# Single Mutations in a Nanobody Against the Dehydratase UstZ

The target is the dehydratase UstZ from Sordariomycetes, whose modelled sequence may be one domain of the protein: MASHHQLLCLNILGFRKPGISTEDYRNYMVNVHAPLVAGLMEKYGFLHFTMSHASEQSPQLMDQLYDAQFANTASYDCCVQIVFPSIECFVNMKADPYFKQTVGPDHEKFADTKRSQMMIGWFSPLLINGQQTDSLSAAE
The starting nanobody, with residues numbered sequentially from the first one shown: QVQLVESGGGLVQPGGRLRLSCAASGFTSSIILMQWYRQSPGTERELVAAIAMSISFTDYGDSVKGRFTISRDNAKTTVYLEMNSLKPEDTATYYCSAPIRGKEYWGRGTQVTVSS

Predicted structure:
Amino acid sequence: MASHHQLLCLNILGFRKPGISTEDYRNYMVNVHAPLVAGLMEKYGFLHFTMSHASEQSPQLMDQLYDAQFANTASYDCCVQIVFPSIECFVNMKADPYFKQTVGPDHEKFADTKRSQMMIGWFSPLLINGQQTDSLSAAE
Amino acid sequence: QVQLVESGGGLVQPGGRLRLSCAASGFTSSIILMQWYRQSPGTERELVAAIAMSISFTDYGDSVKGRFTISRDNAKTTVYLEMNSLKPEDTATYYCSAPIRGKEYWGRGTQVTVSS
């Protein structure tokens, strides 16, 4: 049984493969790669799978938020967040023949995999779709 | 029940041309990606080309880039591989594949032989 307090999140900071446009990078990741893997994530009990991508507007948007605390901007092209209740979920998904045969190799179509950066840690859902979660409300 | 059927293989001289086809049928979900792989005896299968079915995106193996072109006909759920400037090292069995709902499906393959 998954713990309600101890969700894991793998954060992937990705860079686009040399020679593809930022538009093609996002479009492939959202409309091709994500659908290829989402069913497998459902099979192995994953809870959230989200992506954010830098755009041509990103510098101008960051300028609107600027102050000394917001001055250091990152250079990665996307951030992928994957949330799951235990490390076994991801270990088992990676061991699945479909992941090895299809999902893993698909990364080479859009990503500069040598530059990707991984971080795994705790996930605390606090405000989702404009609503405070039980974790935030039940912090008694 | 999912079937991928390749056609268009054959014997051709170096510098020649072939056009492979792969038709998909029997699927219950949309096909998002279709691919061509090839394999020579004693080697691992290698990616030749891939095409997204819902967006404008193609990818090619380094050894065929500039010589091979992948294309699609969504009305027929069919992809094509135009092979130009064929070389003896292109000799292989060519397989069509498609990932559908968490499983990779494969055709039986079509033989391409490049020799004089």

The structures here are computed models, and each reported effect on binding comes from a computed interface score, not from an experiment.

1. It is I55V whose consequences for binding are reported here: predicted binding worsened. Position 55 lies in CDR2 of the nanobody. In the starting design, which was the first working design, I55 rested against N27, Y28 and V32 of the target, a patch on one of its helices. The mutant's V55 was modelled against N31 alone. Valine is also greasy and branched, but it is smaller than isoleucine, so it probably filled this patch less completely. The mutation was dropped, and I55 stayed.

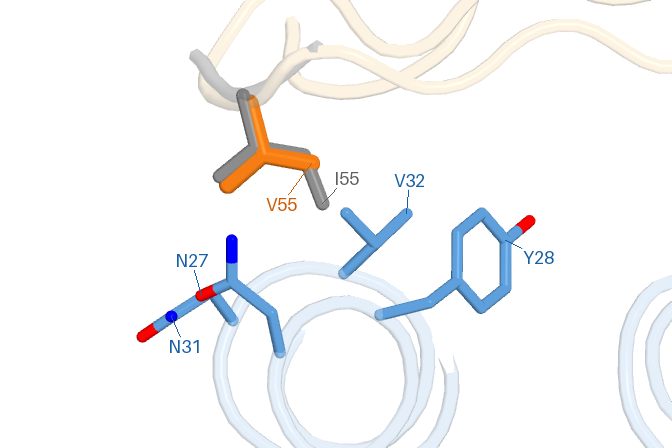
I55V in CDR2, with the old side chain in gray, the new one in orange and the target's N27, Y28, N31 and V32 in blue. In every panel, a dashed line is a polar contact in that particular model; the text counts only contacts that most of the models share.

2. The G102Q variant showed better predicted binding than the working design. Position 102 is in CDR3, where G102, having no side chain, came no closer than the fringe of the target's Y98. Q102 was modelled against G39, L40 and Y98, and its side chain formed a hydrogen bond to the backbone of G39. Elsewhere, the binder's F57 gained a contact with the target's D24. A likely reason for the gain is that glutamine supplied both bulk and polarity where glycine had offered neither, although the shift at F57 may have contributed. G102Q was carried forward into the working design.

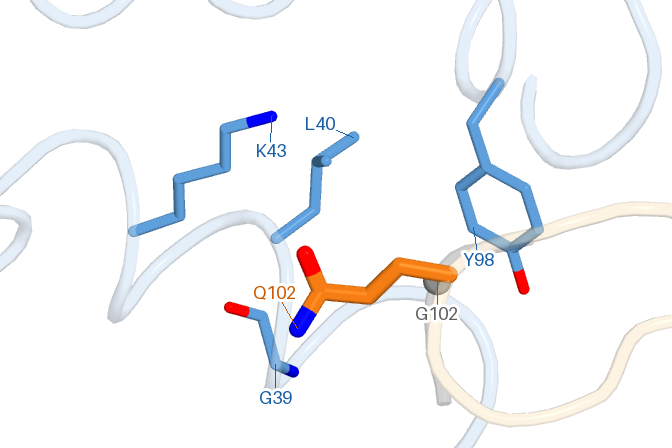
G102Q in CDR3, shown with G39, L40, K43 and Y98 of the target.

3. With D59L, the nanobody's engagement with the target likely faded. D59 sits in CDR2, and in the working design it formed a salt bridge with the target's K17, a loop residue, while also lying against K109. L59 kept the contact with K109 but could not keep the salt bridge, because leucine carries no charge. The binder's I32, in CDR1, also lost its contact with the target's L36. The missing charge pairing is the plainest explanation for the predicted loss, since an acidic residue suits a site with two lysines nearby, but the change at I32 may have played a part. The working design kept D59.

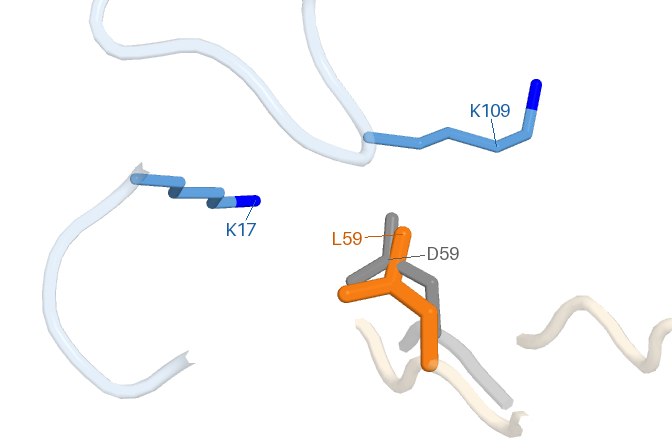
D59L in CDR2, shown with K17 and K109 of the target.

4. In the I55M variant, recognition of the target was predicted to be much poorer than in the working design. This mutation returned to position 55 in CDR2, where isoleucine met N27, Y28 and V32. The longer M55 touched all three and reached D24 as well, so its own list of contacts grew. At the same time, F57 of the binder lost its contact with D24. That single loss hardly accounts for so large a predicted drop, and the contacts at position 55 do not explain it either. What can be said is that neither a smaller side chain (valine) nor a longer, unbranched one (methionine) matched isoleucine here, which may mean that its particular size and shape suit the patch. I55 stayed in place.

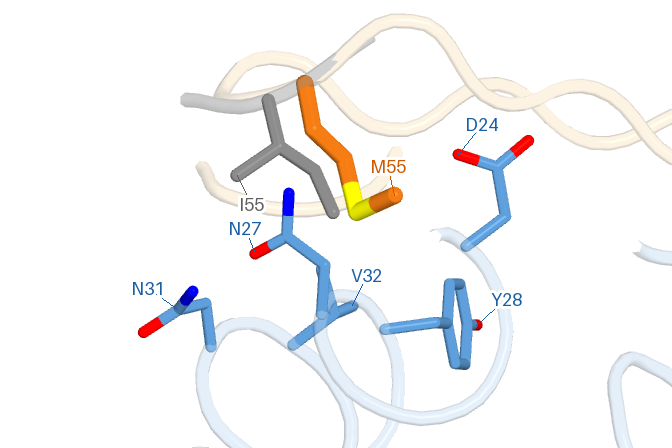
I55M in CDR2, shown with D24, N27, Y28, N31 and V32 of the target.

5. S54N yielded a binder that, compared to the working design, was predicted to grip the target more firmly. Position 54 is in CDR2, beside I55. S54 had only a marginal contact with the target's N31, whereas the side chain of N54 formed a hydrogen bond to the backbone of that same residue. Asparagine is polar like serine but larger, which probably helped it to make this bond. S54N joined G102Q in the working design.

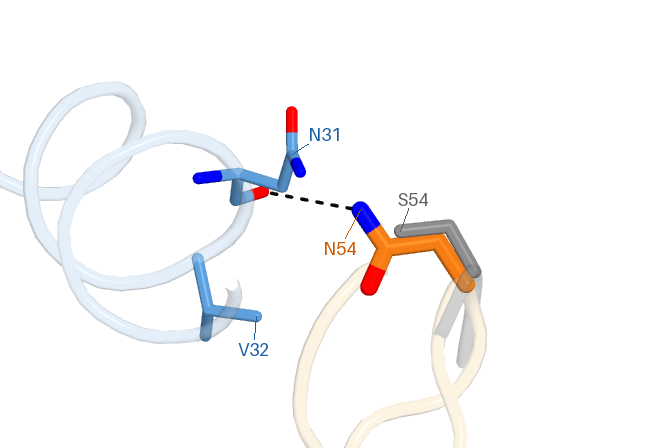
S54N in CDR2, shown with N31 and V32 of the target.

6. It is L33F whose consequences for binding are reported here: predicted binding worsened greatly. L33 belongs to CDR1 and lay against the target's V32, one greasy side chain against another. For F33, the model gave no placement reliable enough to read contacts from, so the way the interface changed is unknown. Phenylalanine is also greasy, which suggests that its larger size, not its polarity, was the difficulty, but this remains a guess. The working design kept L33.

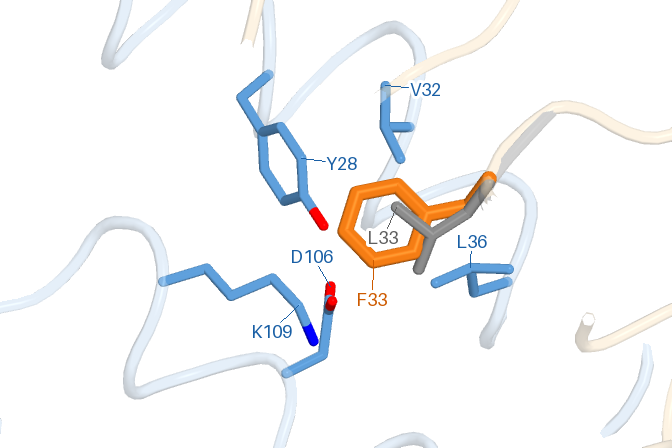
L33F in CDR1, with the variant laid onto the earlier design's pose, shown with Y28, V32, L36, D106 and K109 of the target.

7. The Q102Y variant showed poorer predicted binding than the working design. Position 102 in CDR3 now held the glutamine brought in by G102Q, which lay against G39, L40 and Y98 of the target. Y102 kept all three contacts and added one with K43, while the neighboring R101 of the binder formed a new salt bridge with the target's E42. On paper the interface had grown, so the contacts do not explain the predicted loss. They serve as a reminder that more contacts need not mean better predicted binding. Q102 was retained.

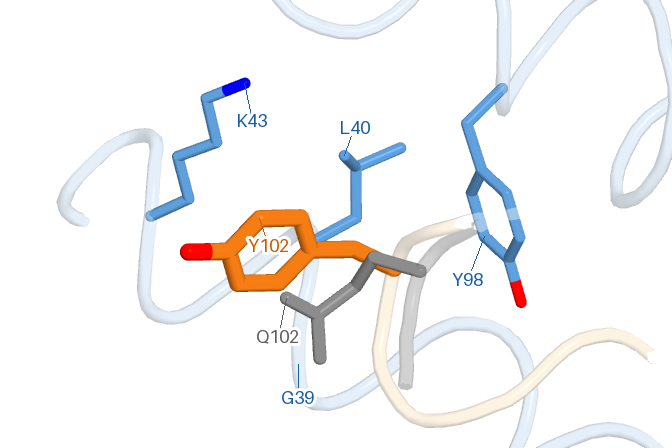
Q102Y in CDR3, shown with G39, L40, K43 and Y98 of the target.

8. With I100V, the nanobody's engagement with the target likely remained steady, with about the same predicted binding as before. I100 is in CDR3, but it had no lasting contact with the target, and neither did V100. The change was also mild, from one greasy, branched side chain to a slightly smaller one. A residue that does not touch the target would be expected to matter little to binding unless it shapes the loop, and nothing here suggested that this swap disturbed the loop. With no predicted gain, the mutation was not carried forward.

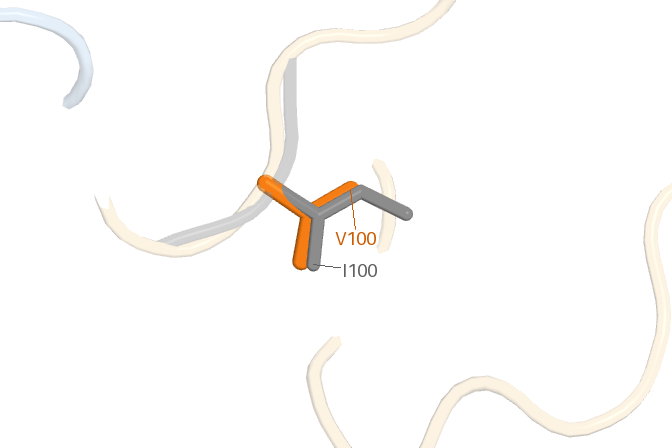
I100V in CDR3, where no target residue is close enough to be drawn.

9. In the K103H variant, recognition of the target was predicted to be about equal to that of the working design. K103, also in CDR3, sat at the margin of the interface, with only a slight contact to the target's Y98. H103 had the same slight contact. Histidine is smaller than lysine and usually carries less positive charge, so neither property seems to count for much at this spot. The working design kept K103.

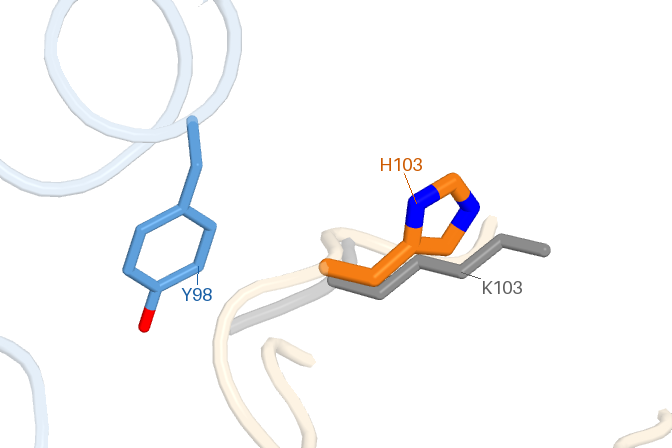
K103H in CDR3, shown with Y98 of the target.

10. F57I yielded a binder that, compared to the working design, was predicted to grip the target far less firmly. F57 is in CDR2, and its aromatic ring lay against D24, Y28 and K109 of the target, linking residues from separate parts of the sequence. I57 had no dependable modelled position, so its contacts cannot be listed. Isoleucine is greasy but smaller than phenylalanine and has no ring, and either difference could underlie the predicted loss. F57 stayed.

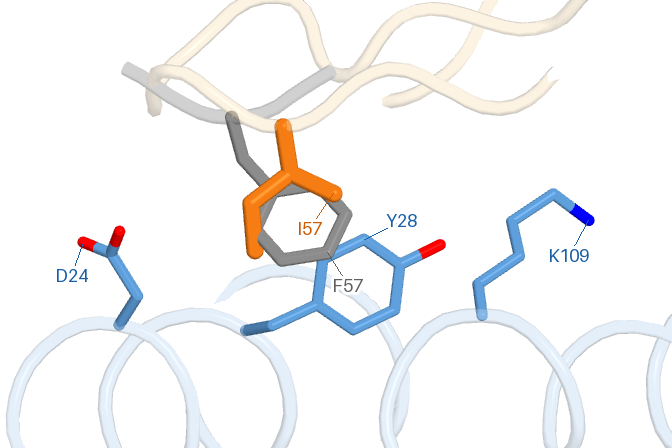
F57I in CDR2, shown with D24, Y28 and K109 of the target.

11. It is F57V whose consequences for binding are reported here: predicted binding worsened greatly. At the same CDR2 position, the still smaller V57 kept the contact with the target's Y28 but lost those with D24 and K109. Here the model did show what went missing, and the loss is consistent with a side chain too small to span the site that phenylalanine had covered. The working design again kept F57.

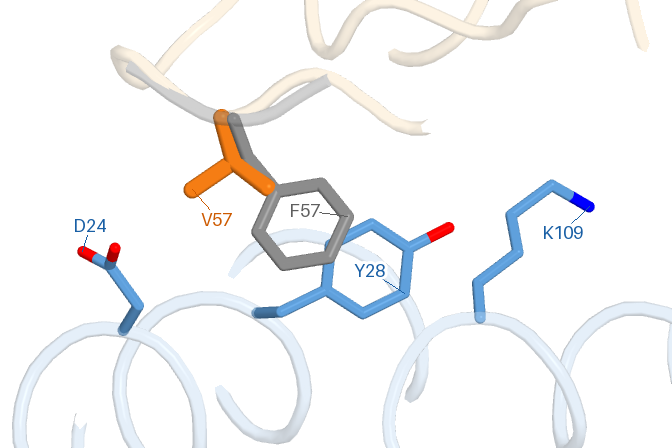
F57V in CDR2, shown with D24, Y28 and K109 of the target.

12. The F57W variant showed poorer predicted binding, though the drop was less severe than with isoleucine or valine at this position. W57 held on to Y28 and K109 of the target but not D24, and the binder's nearby D59 lost its contact with K109. Tryptophan is aromatic, as phenylalanine is, but bulkier. An aromatic ring therefore seems to help at position 57, while the extra size probably fits less well. F57 remained in the working design.

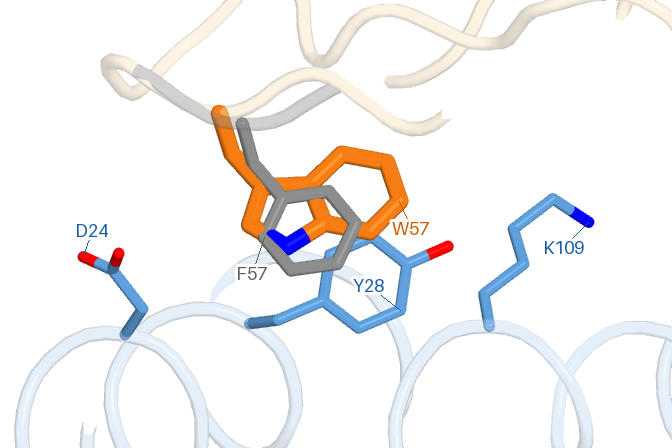
F57W in CDR2, shown with D24, Y28 and K109 of the target.

13. With K103R, the nanobody's engagement with the target likely remained steady, and predicted binding was about the same. Arginine kept the positive charge of K103 in CDR3, and R103, like the lysine, had only a slight contact with the target's Y98. Together with K103H, this suggests a position at the edge of the interface that tolerates different side chains. K103 was left as it was.

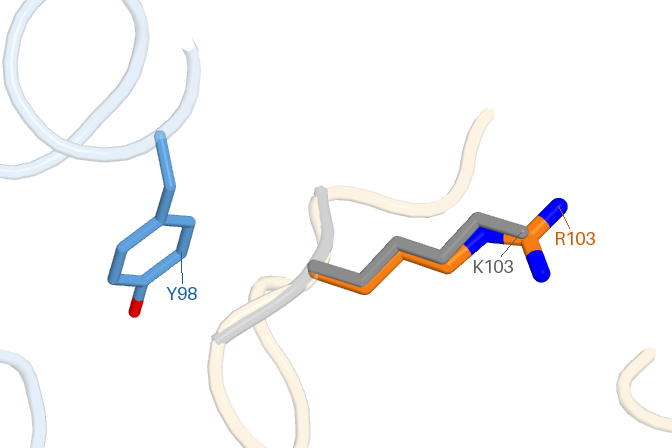
K103R in CDR3, shown with Y98 of the target.

14. In the N54I variant, recognition of the target was predicted to be much poorer than in the working design. The mutation replaced the asparagine brought into CDR2 by S54N. N54 had been bonded through its side chain to the backbone of the target's N31, while I54 barely reached that residue. Isoleucine's side chain is nonpolar and cannot form hydrogen bonds, which probably explains at least part of the predicted loss. N54 was kept.

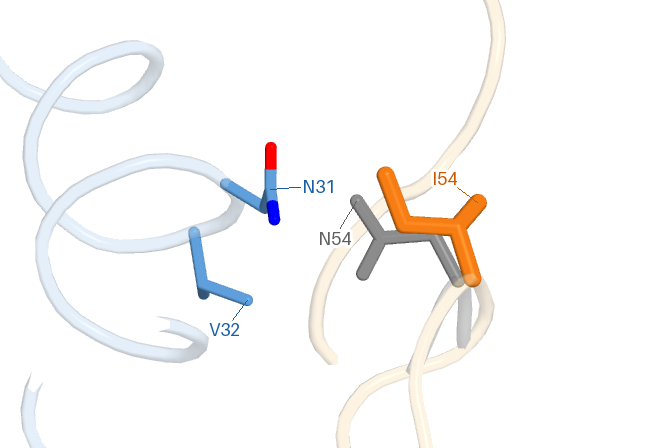
N54I in CDR2, shown with N31 and V32 of the target.

15. P99Y yielded a binder that, compared to the working design, was predicted to grip the target far less firmly. P99 is in CDR3 and lay against L36, Y98 and T102 of the target. The model offered no trustworthy position for Y99, so the fate of those contacts is unknown. Tyrosine is much larger than proline and lacks its rigid ring, and either change might have upset the loop or its fit. P99 stayed.

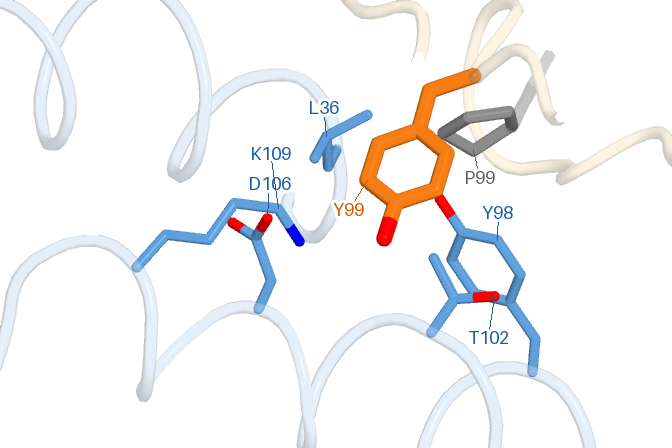
P99Y in CDR3, shown with L36, Y98, T102, D106 and K109 of the target.

The best design overall was the starting nanobody with two mutations, G102Q and S54N. It was predicted to bind far better than the start, and its modelled interface is held with moderate confidence: QVQLVESGGGLVQPGGRLRLSCAASGFTSSIILMQWYRQSPGTERELVAAIAMNISFTDYGDSVKGRFTISRDNAKTTVYLEMNSLKPEDTATYYCSAPIRQKEYWGRGTQVTVSS

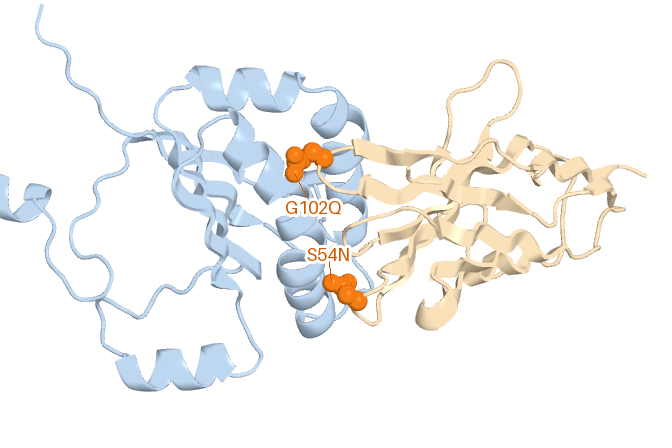
The whole final complex, with the target in pale blue, the binder in pale orange and the side chains that differ from the start as orange spheres.

**What this target wants from a binder**

The predictions favor a nanobody that lays a mostly greasy surface on the target's helices and adds a few well-placed polar groups. In CDR2, position 55 favored isoleucine over valine and methionine, against N27, Y28, N31 and V32. Position 57 favored phenylalanine: smaller, ring-free side chains were predicted to do great harm, and tryptophan less. Position 54 favored asparagine, whose hydrogen bond to the backbone of N31 neither serine nor isoleucine reproduced. At position 59, an acidic residue facing K17 looks valuable, though its only replacement also came with a change at I32.

In CDR1, leucine at position 33 was preferred to phenylalanine. In CDR3, proline at position 99 was preferred to tyrosine, and glutamine at position 102 to both glycine and tyrosine. The hydrogen bond from Q102 to G39 was absent from the final model, so its contacts with G39, L40 and Y98 are the steadier feature. Positions 100 and 103 tolerated the changes made there and offered no predicted gain. I32, Q35, A50 and E104 also touch the target in the final model, but they were never varied, so their importance remains open.

The predictions advise against losing the charge at position 59, putting a nonpolar side chain at position 54, or adding bulk at positions 33 and 99. They also advise against judging a mutation by its number of contacts, since I55M and Q102Y both gained contacts at the mutated position and were still predicted to bind less well.